Side-chain replacements in a minibinder against a Bacillota tetratrico peptide repeat protein

The target is the Tetratrico peptide repeat group 5 domain-containing protein from Bacillota.

Target sequence: MGEESLAVPYYKKAITLGLPKDELQGAYLRLGSTYRTLGLYDESKETLKEGISKFPHNKALQTFYAMTLYNLNEHSKAVDLLLNCLVQTTSDPEIKLYKKAIEFYSDKLDHVWK

Starting binder sequence: MNAKELRQLPDKDFMKVLKRAGDKLEARVEAEEANGEPVSEELKQKAVVILRVLGSRFGLGEPTEAEEEALIEIAN

Co-folded model of the target and the binder:
């Protein structure tokens, strides 16, 4: 509980070691999530952004990034990202029917269409 | 110490075991860097063990019992 801050140096070191791709993705996620739970939102955002840059198909990284965006009051960006993650990962046929609509509206939720 | 005992440690004592493992890994990395060598696959695997066990302690993944035993061996 109070010891989670001690994990940060280990995650940071690990990112520099040349880990296998799958483990490197996990290191970015763990560091970003740890920064977020410690309230270090700017550090979390930068960490997760870097992870996404290296691993753009990793939806877990994108999900945790959206959580940090929420903490930074970037709520519209967070919802936009999560809606796109939802339609790209869902197996629900009803959600799939509306993929194009969800993608179209995901960054326009504040618009009133008249 | 075994995997079950590791899981039962208070966080402070767990972090002492982790620190021992991390310090030993760091010493090996520094020795390889001093020789101009890239980090070996063995050391990368040990780093993965440390990360996975650490992550699981704070809810970010699930290690195997073998990985927990390996952490204990690294810390020796």
């Amino acid at each position: 509980m109070g010891e989670e801050s001690l994990a940060v140096p280990y995650y940071k070191k690990a990112i520099t070691l040349g880990l296998p791709k799958d483990e490197l993705q996990g290191a970015y996620l763990r560091l970003g999530s740890t920064y977020r739970t410690l309230g270090l939102y700017d550090e979390s955002k930068e960490t997760l952004k870097e992870g996404i840059s290296k691993f753009p198909h990793n939806k877990a990284l994108q999900t945790f990034y959206a959580m940090t965006l929420y903490n930074l009051n970037e709520h519209s960006k967070a919802v936009d990202l999560l809606l796109n993650c939802l339609v790209q990962t869902t197996s629900d046929p009803e959600i799939k029917l509306y993929k194009k609509a969800i993608e179209f509206y995901s960054d326009k939720l504040d618009h009133v269409w008249k | 110490m075994n995997a079950k005992e590791l899981r039962q440690l208070p966080d402070k004592d767990f972090m002492k075991v982790l620190k021992r493992a991390g310090d030993k890994l760091e010493a090996r990395v520094e020795a390889e860097e001093a020789n101009g060598e890239p980090v070996s696959e063995e050391l990368k695997q040990k780093a993965v063990v440390i990360l996975r066990v650490l992550g699981s302690r704070f809810g970010l993944g699930e290690p195997t019992e073998a990985e927990e035993e390996a952490l204990i061996e690294i810390a020796n």

All structures and effects here come from computing and comparing predicted interfaces, not from measurement.

The first design carries G55Y, in the binder's third helix, and is predicted to impair binding relative to the start. Glycine only grazes target Y11 and R30. Tyrosine lies against both, as well as target G26 and A27, and hydrogen bonds to the target backbone at E23 and A27. Elsewhere, however, binder K44 lets go of target G18 and binder L54 loses target Y10, which suggests that the ring fits only by shifting the helix. G55 stays.

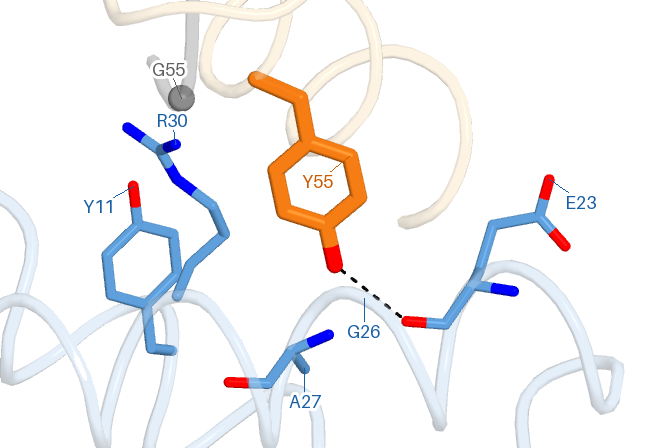
G55Y beside target Y11, E23, G26, A27 and R30, with the old side chain in gray, the new one in orange and target residues in blue. Dashes in these pictures mark polar contacts in a single prediction; a bond that most other predictions lack is treated as absent in the text.

L18I, in the second helix, is predicted to improve binding. Both isomers rest against the ring of target Y10, while binder L51 trades target A14 for R30. Isoleucine branches closer to the backbone and may fit the ring better, though the contacts do not settle the reason. This becomes the best design so far.

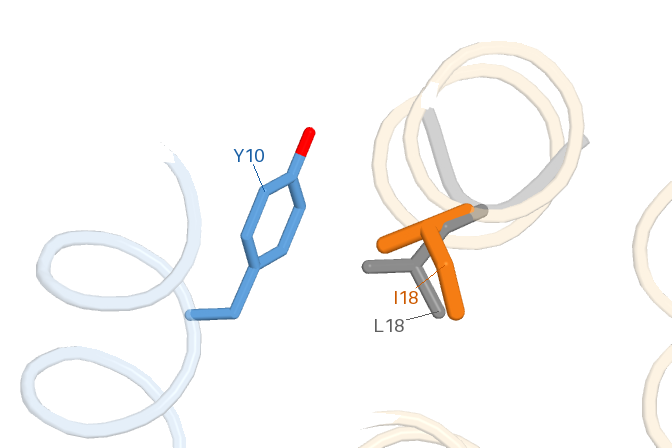
L18I beside target Y10.

Adding L60W, in the loop after the third helix, is predicted to impair binding severely. Leucine sits against target R30 and S33, with its backbone hydrogen bonded to R30. Tryptophan keeps these contacts, reaches target L29 and F64, and hydrogen bonds to target Y11, but binder K44 again parts from target G18. Extra bulk at one end of the interface seems to unseat the other, and leucine is retained.

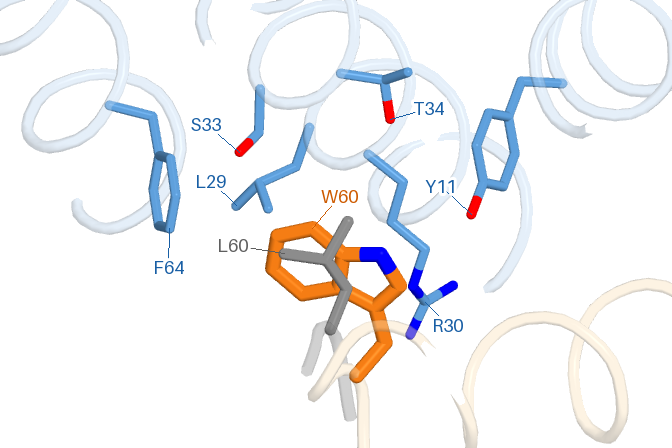
L60W among target Y11, L29, R30, S33, T34 and F64.

The replacement K44F, early in the third helix, is predicted to impair binding greatly. Lysine lies against G18 in a target loop and hydrogen bonds to its backbone. A phenyl ring cannot donate that bond, which may account for the loss, but the complex is modelled too uncertainly to say where the ring goes. K44 is kept.

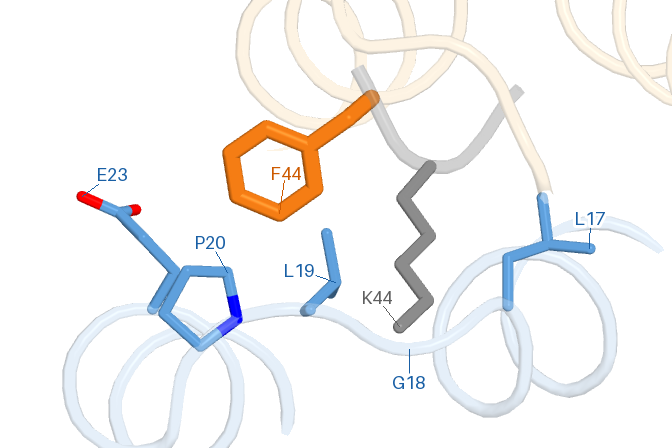
K44F near target L17, G18, L19, P20 and E23.

Together, D11I/R52K are predicted to improve binding. Binder position 11, in the second helix, touches target E3 before and after, and lysine at 52, in the third, preserves arginine's salt bridge to target E23. Binder V39 and V48 gain nonpolar contacts with target L17 and L19, respectively. Removing a negative charge beside a glutamate plausibly helps, but neither replacement can be credited alone. Both join L18I in the best design so far.

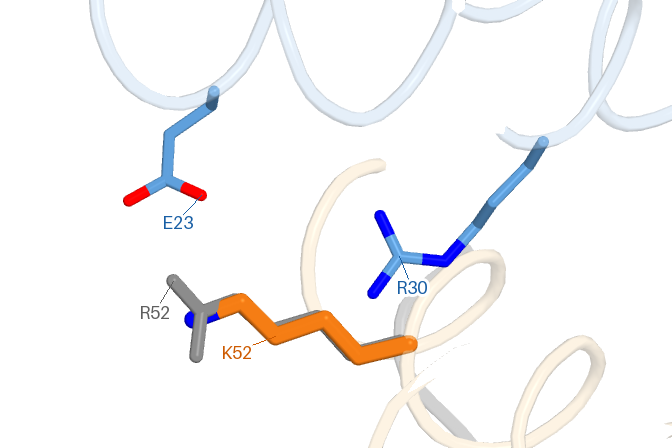
R52K with target E23 and R30.

With I11K, the change is predicted to impair binding. Lysine might be expected to pair with target E3, yet it merely rests against it, as isoleucine does, without a salt bridge. The contacts leave the loss unexplained, but a nearby opposite charge is evidently no guarantee of a gain. I11 remains.

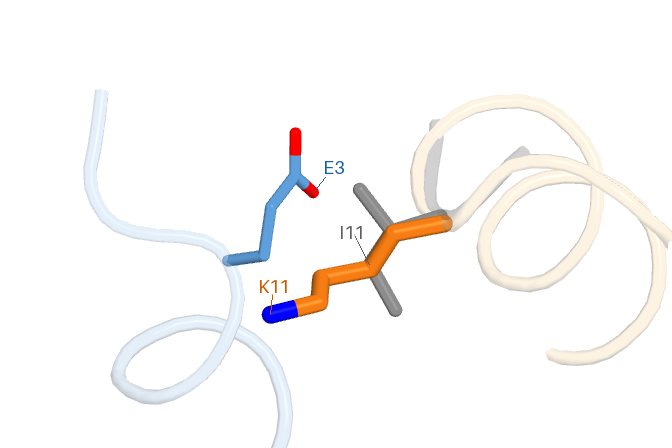
I11K beside target E3.

The design with K44W/L54I is predicted to impair binding by a wide margin. In the third helix, isoleucine at 54 keeps leucine's contacts with target A7, Y10 and Y11. Tryptophan at 44 gives up the backbone hydrogen bond to target G18 and lies on target L19 and P20, while binder K52 loses its salt bridge to target E23. These lost polar contacts cast suspicion on K44W, although the pair is not separated. Neither is carried forward.

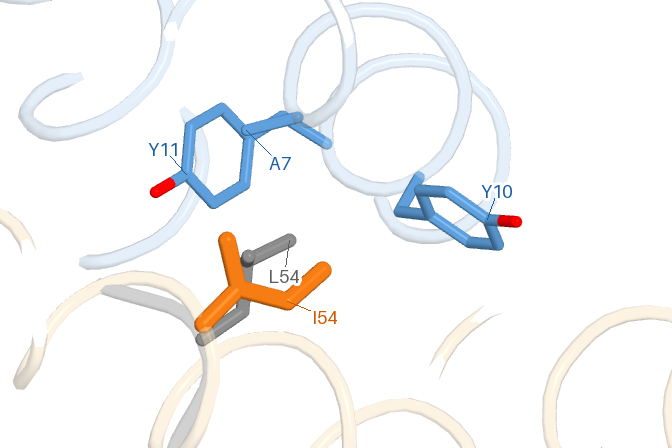
L54I against target A7, Y10 and Y11.

E41D, at the start of the third helix, is predicted to leave binding about the same. Glutamate only brushes target P20, and the shorter aspartate has no lasting contact with the target. With the charge conserved at the rim of the interface, there is probably little to lose. The best design so far keeps E41.

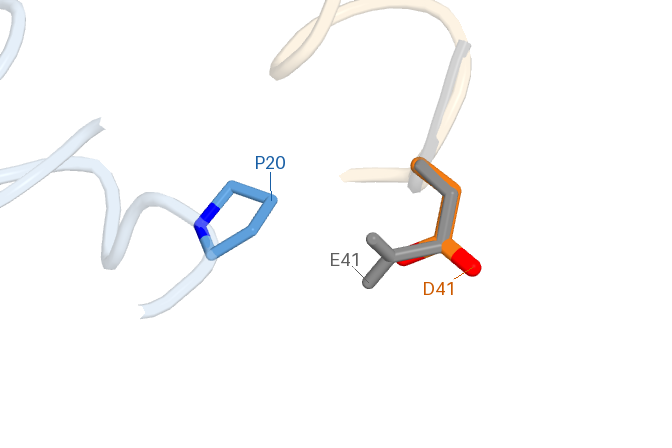
E41D near target P20.

In the middle of the third helix, L51I is predicted to improve binding. Leucine touches target Y11 and R30, whereas isoleucine sits among target Y11, A14 and A27. Small alanines leave room on a helix surface, and the earlier branch of isoleucine may fill this nonpolar hollow more snugly. The replacement is carried forward with D11I, L18I and R52K.

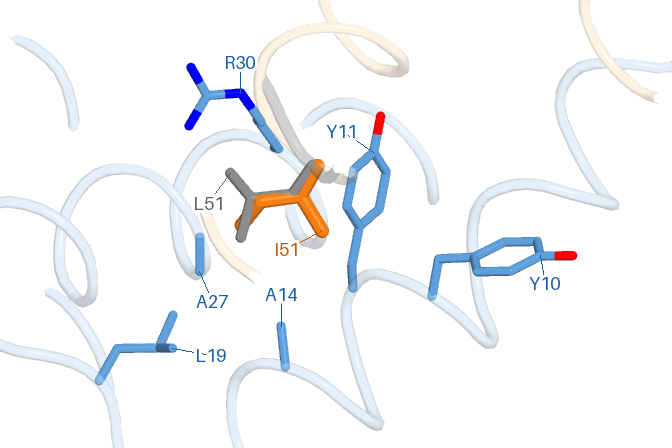
L51I among target Y10, Y11, A14, L19, A27 and R30.

The pair V48K/L60N is predicted to impair binding sharply. Beforehand, binder V48 lies against target L19 and E23, and binder L60 against target R30 and S33. No reliable arrangement emerges for the new design. Both replacements put polar groups where hydrocarbon met the target, a likely cost that cannot be divided between them. Both are dropped.

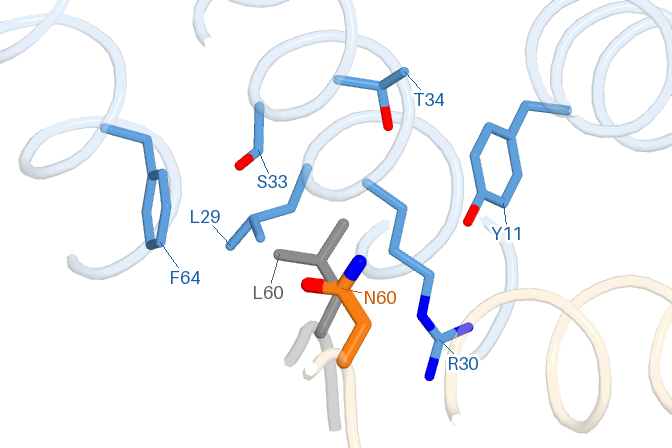
L60N with target Y11, L29, R30, S33, T34 and F64.

Combining I51V/L54A is predicted to impair binding heavily. Valine at 51 holds target Y11 and A27 but exchanges A14 for R30. Alanine at 54 scarcely reaches target A7 and Y11 and loses Y10. Binder M15 and I50 pick up target A7 and Y10, respectively, apparently too little to make up for the thinner nonpolar core. I51 and L54 stay.

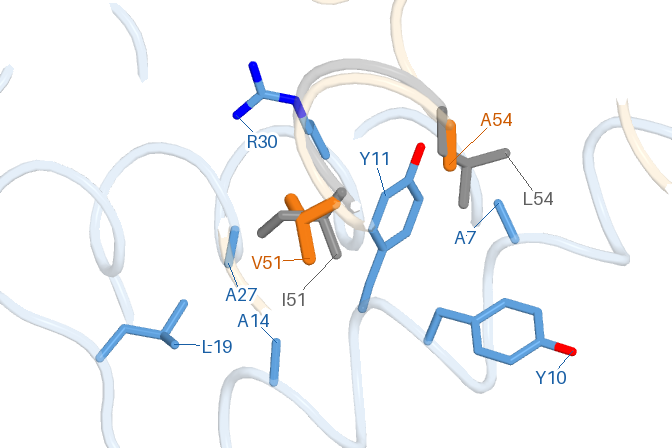
I51V/L54A among target A7, Y10, Y11, A14, L19, A27 and R30.

K19E, in the second helix, is predicted to make little difference to binding. Either side chain only skims target Y10, which probably explains why even a reversal of charge is tolerated. The replacement is not adopted.

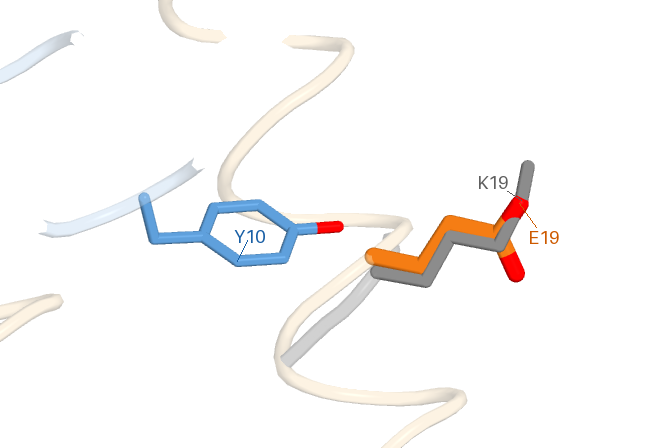
K19E near target Y10.

Predicted binding is essentially unchanged by I11T. Threonine touches target E3 just as isoleucine does. Both are uncharged and branched at the beta carbon, so, given the poorer showing of lysine, shape or neutrality may matter more here than a wholly nonpolar side chain. The best design so far retains I11.

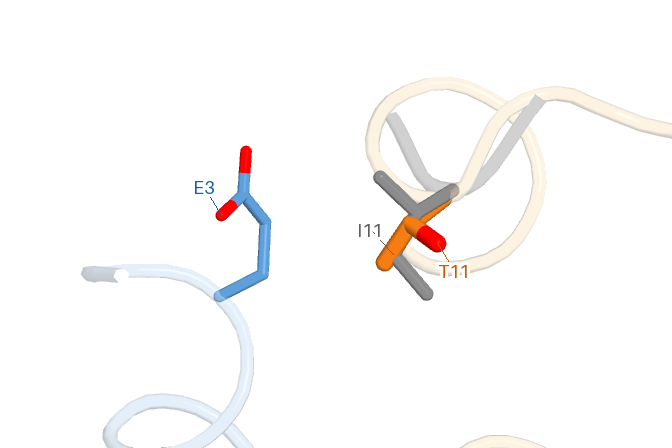
I11T beside target E3.

The design carrying G55I is predicted to impair binding greatly. Where glycine hardly meets the target, isoleucine presses on target G26 and R30. Binder V48 and I51 gain contacts, but binder K12 leaves target E3, and binder V29 and V39 leave target L17. As with tyrosine, a sizeable side chain here seems to act as a wedge, disturbing distant parts of the interface. Glycine is kept.

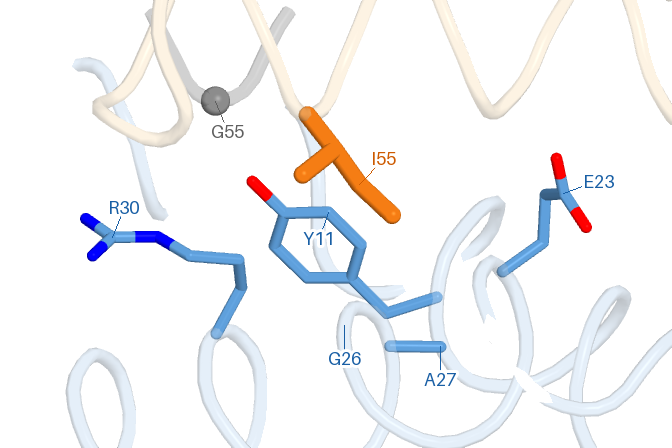
G55I with target Y11, E23, G26, A27 and R30.

I18W is predicted to impair binding severely. Tryptophan keeps target Y10 and extends to target L6, while binder D23 gains a hydrogen bond to that tyrosine and binder E33 a salt bridge to target K13. Against this, binder L54 loses target Y10 and binder K12 loses target E3. The large indole may rearrange the packing around the tyrosine at a cost the new polar contacts cannot repay. I18 remains.

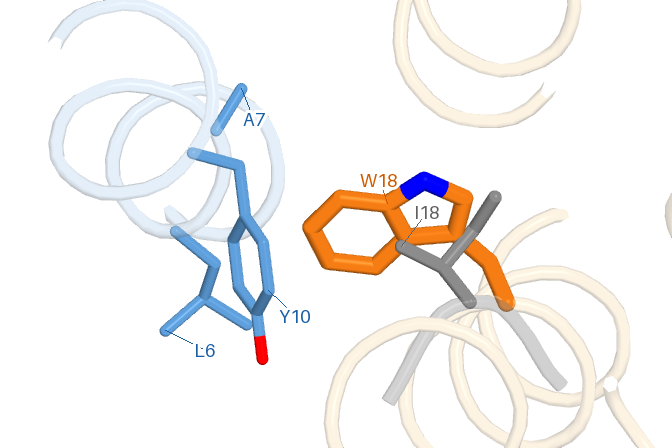
I18W against target L6, A7 and Y10.

Made together, V48R/L54S are predicted to impair binding strongly. The original side chains cover target L19 and E23 from position 48, and target A7, Y10 and Y11 from position 54. The new complex is too uncertain for its contacts to be read. Charged and polar groups presumably suit these largely nonpolar surfaces poorly, though either replacement could dominate. Neither is kept.

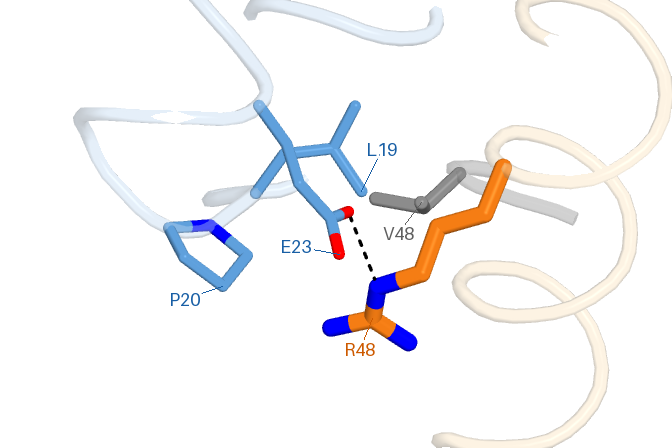
V48R near target L19, P20 and E23.

V48I is predicted neither to improve nor to impair binding appreciably. Isoleucine meets target L19 and E23 as valine does, so the site appears to have room for an extra carbon without rewarding it. V48 stays.

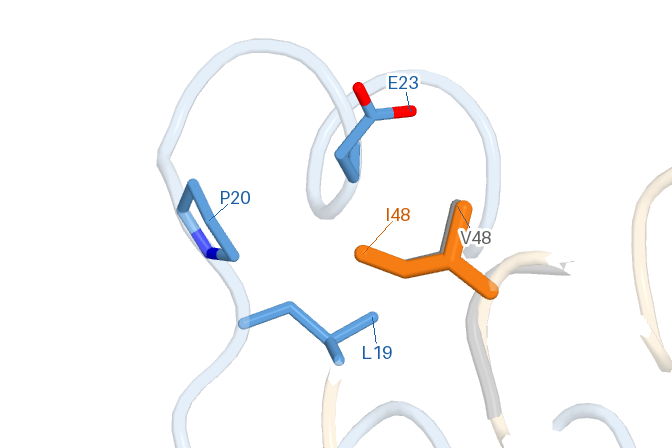
V48I near target L19, P20 and E23.

With L54V, predicted binding holds about level. Valine keeps target A7 and Y11 but falls short of Y10, and binder K12 loses target E3. Binder I50 now meets target Y10 and may compensate for the shorter side chain. The best design so far keeps L54.

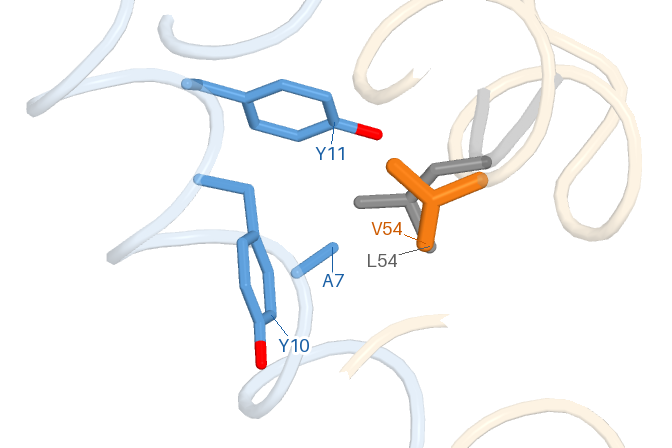
L54V against target A7, Y10 and Y11.

The best design overall carries D11I/L18I/L51I/R52K. It is predicted to improve binding greatly over the start, and its interface is modelled with confidence.

Final binder sequence: MNAKELRQLPIKDFMKVIKRAGDKLEARVEAEEANGEPVSEELKQKAVVIIKVLGSRFGLGEPTEAEEEALIEIAN

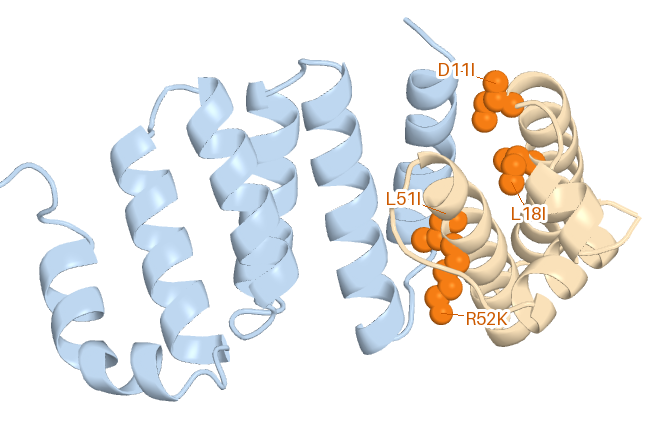
The whole final complex, with the target in pale blue, the binder in pale orange and the side chains that differ from the start as orange spheres.

Against this target, the predictions favor a core of medium-sized aliphatic side chains: binder I18 on target Y10, binder I51 among target Y11, A14 and A27, and binder L54 across target A7, Y10 and Y11. Isoleucine is preferred to leucine at 18 and 51, and valine serves about as well as leucine at 54. Beside this core, they favor valine or isoleucine at 48, facing target L19 and E23, leucine at 60, with its backbone hydrogen bond to target R30, and glycine at 55, where space appears tight.

Toward the edges, the favored binder has lysine at 44 against target G18, a positive side chain at 52 to pair with target E23, and isoleucine or threonine at 11 beside target E3. Binder positions 41 and 19 are indifferent to the replacements tried. The predictions disfavor aromatic bulk at 18, 44 and 60, large side chains at 55, lysine at 11, shrinking 51 and 54 together, and a positive charge at 48 combined with a polar residue at 54 or 60. In general, they favor a close fit across the whole interface over added local contacts that cost others elsewhere.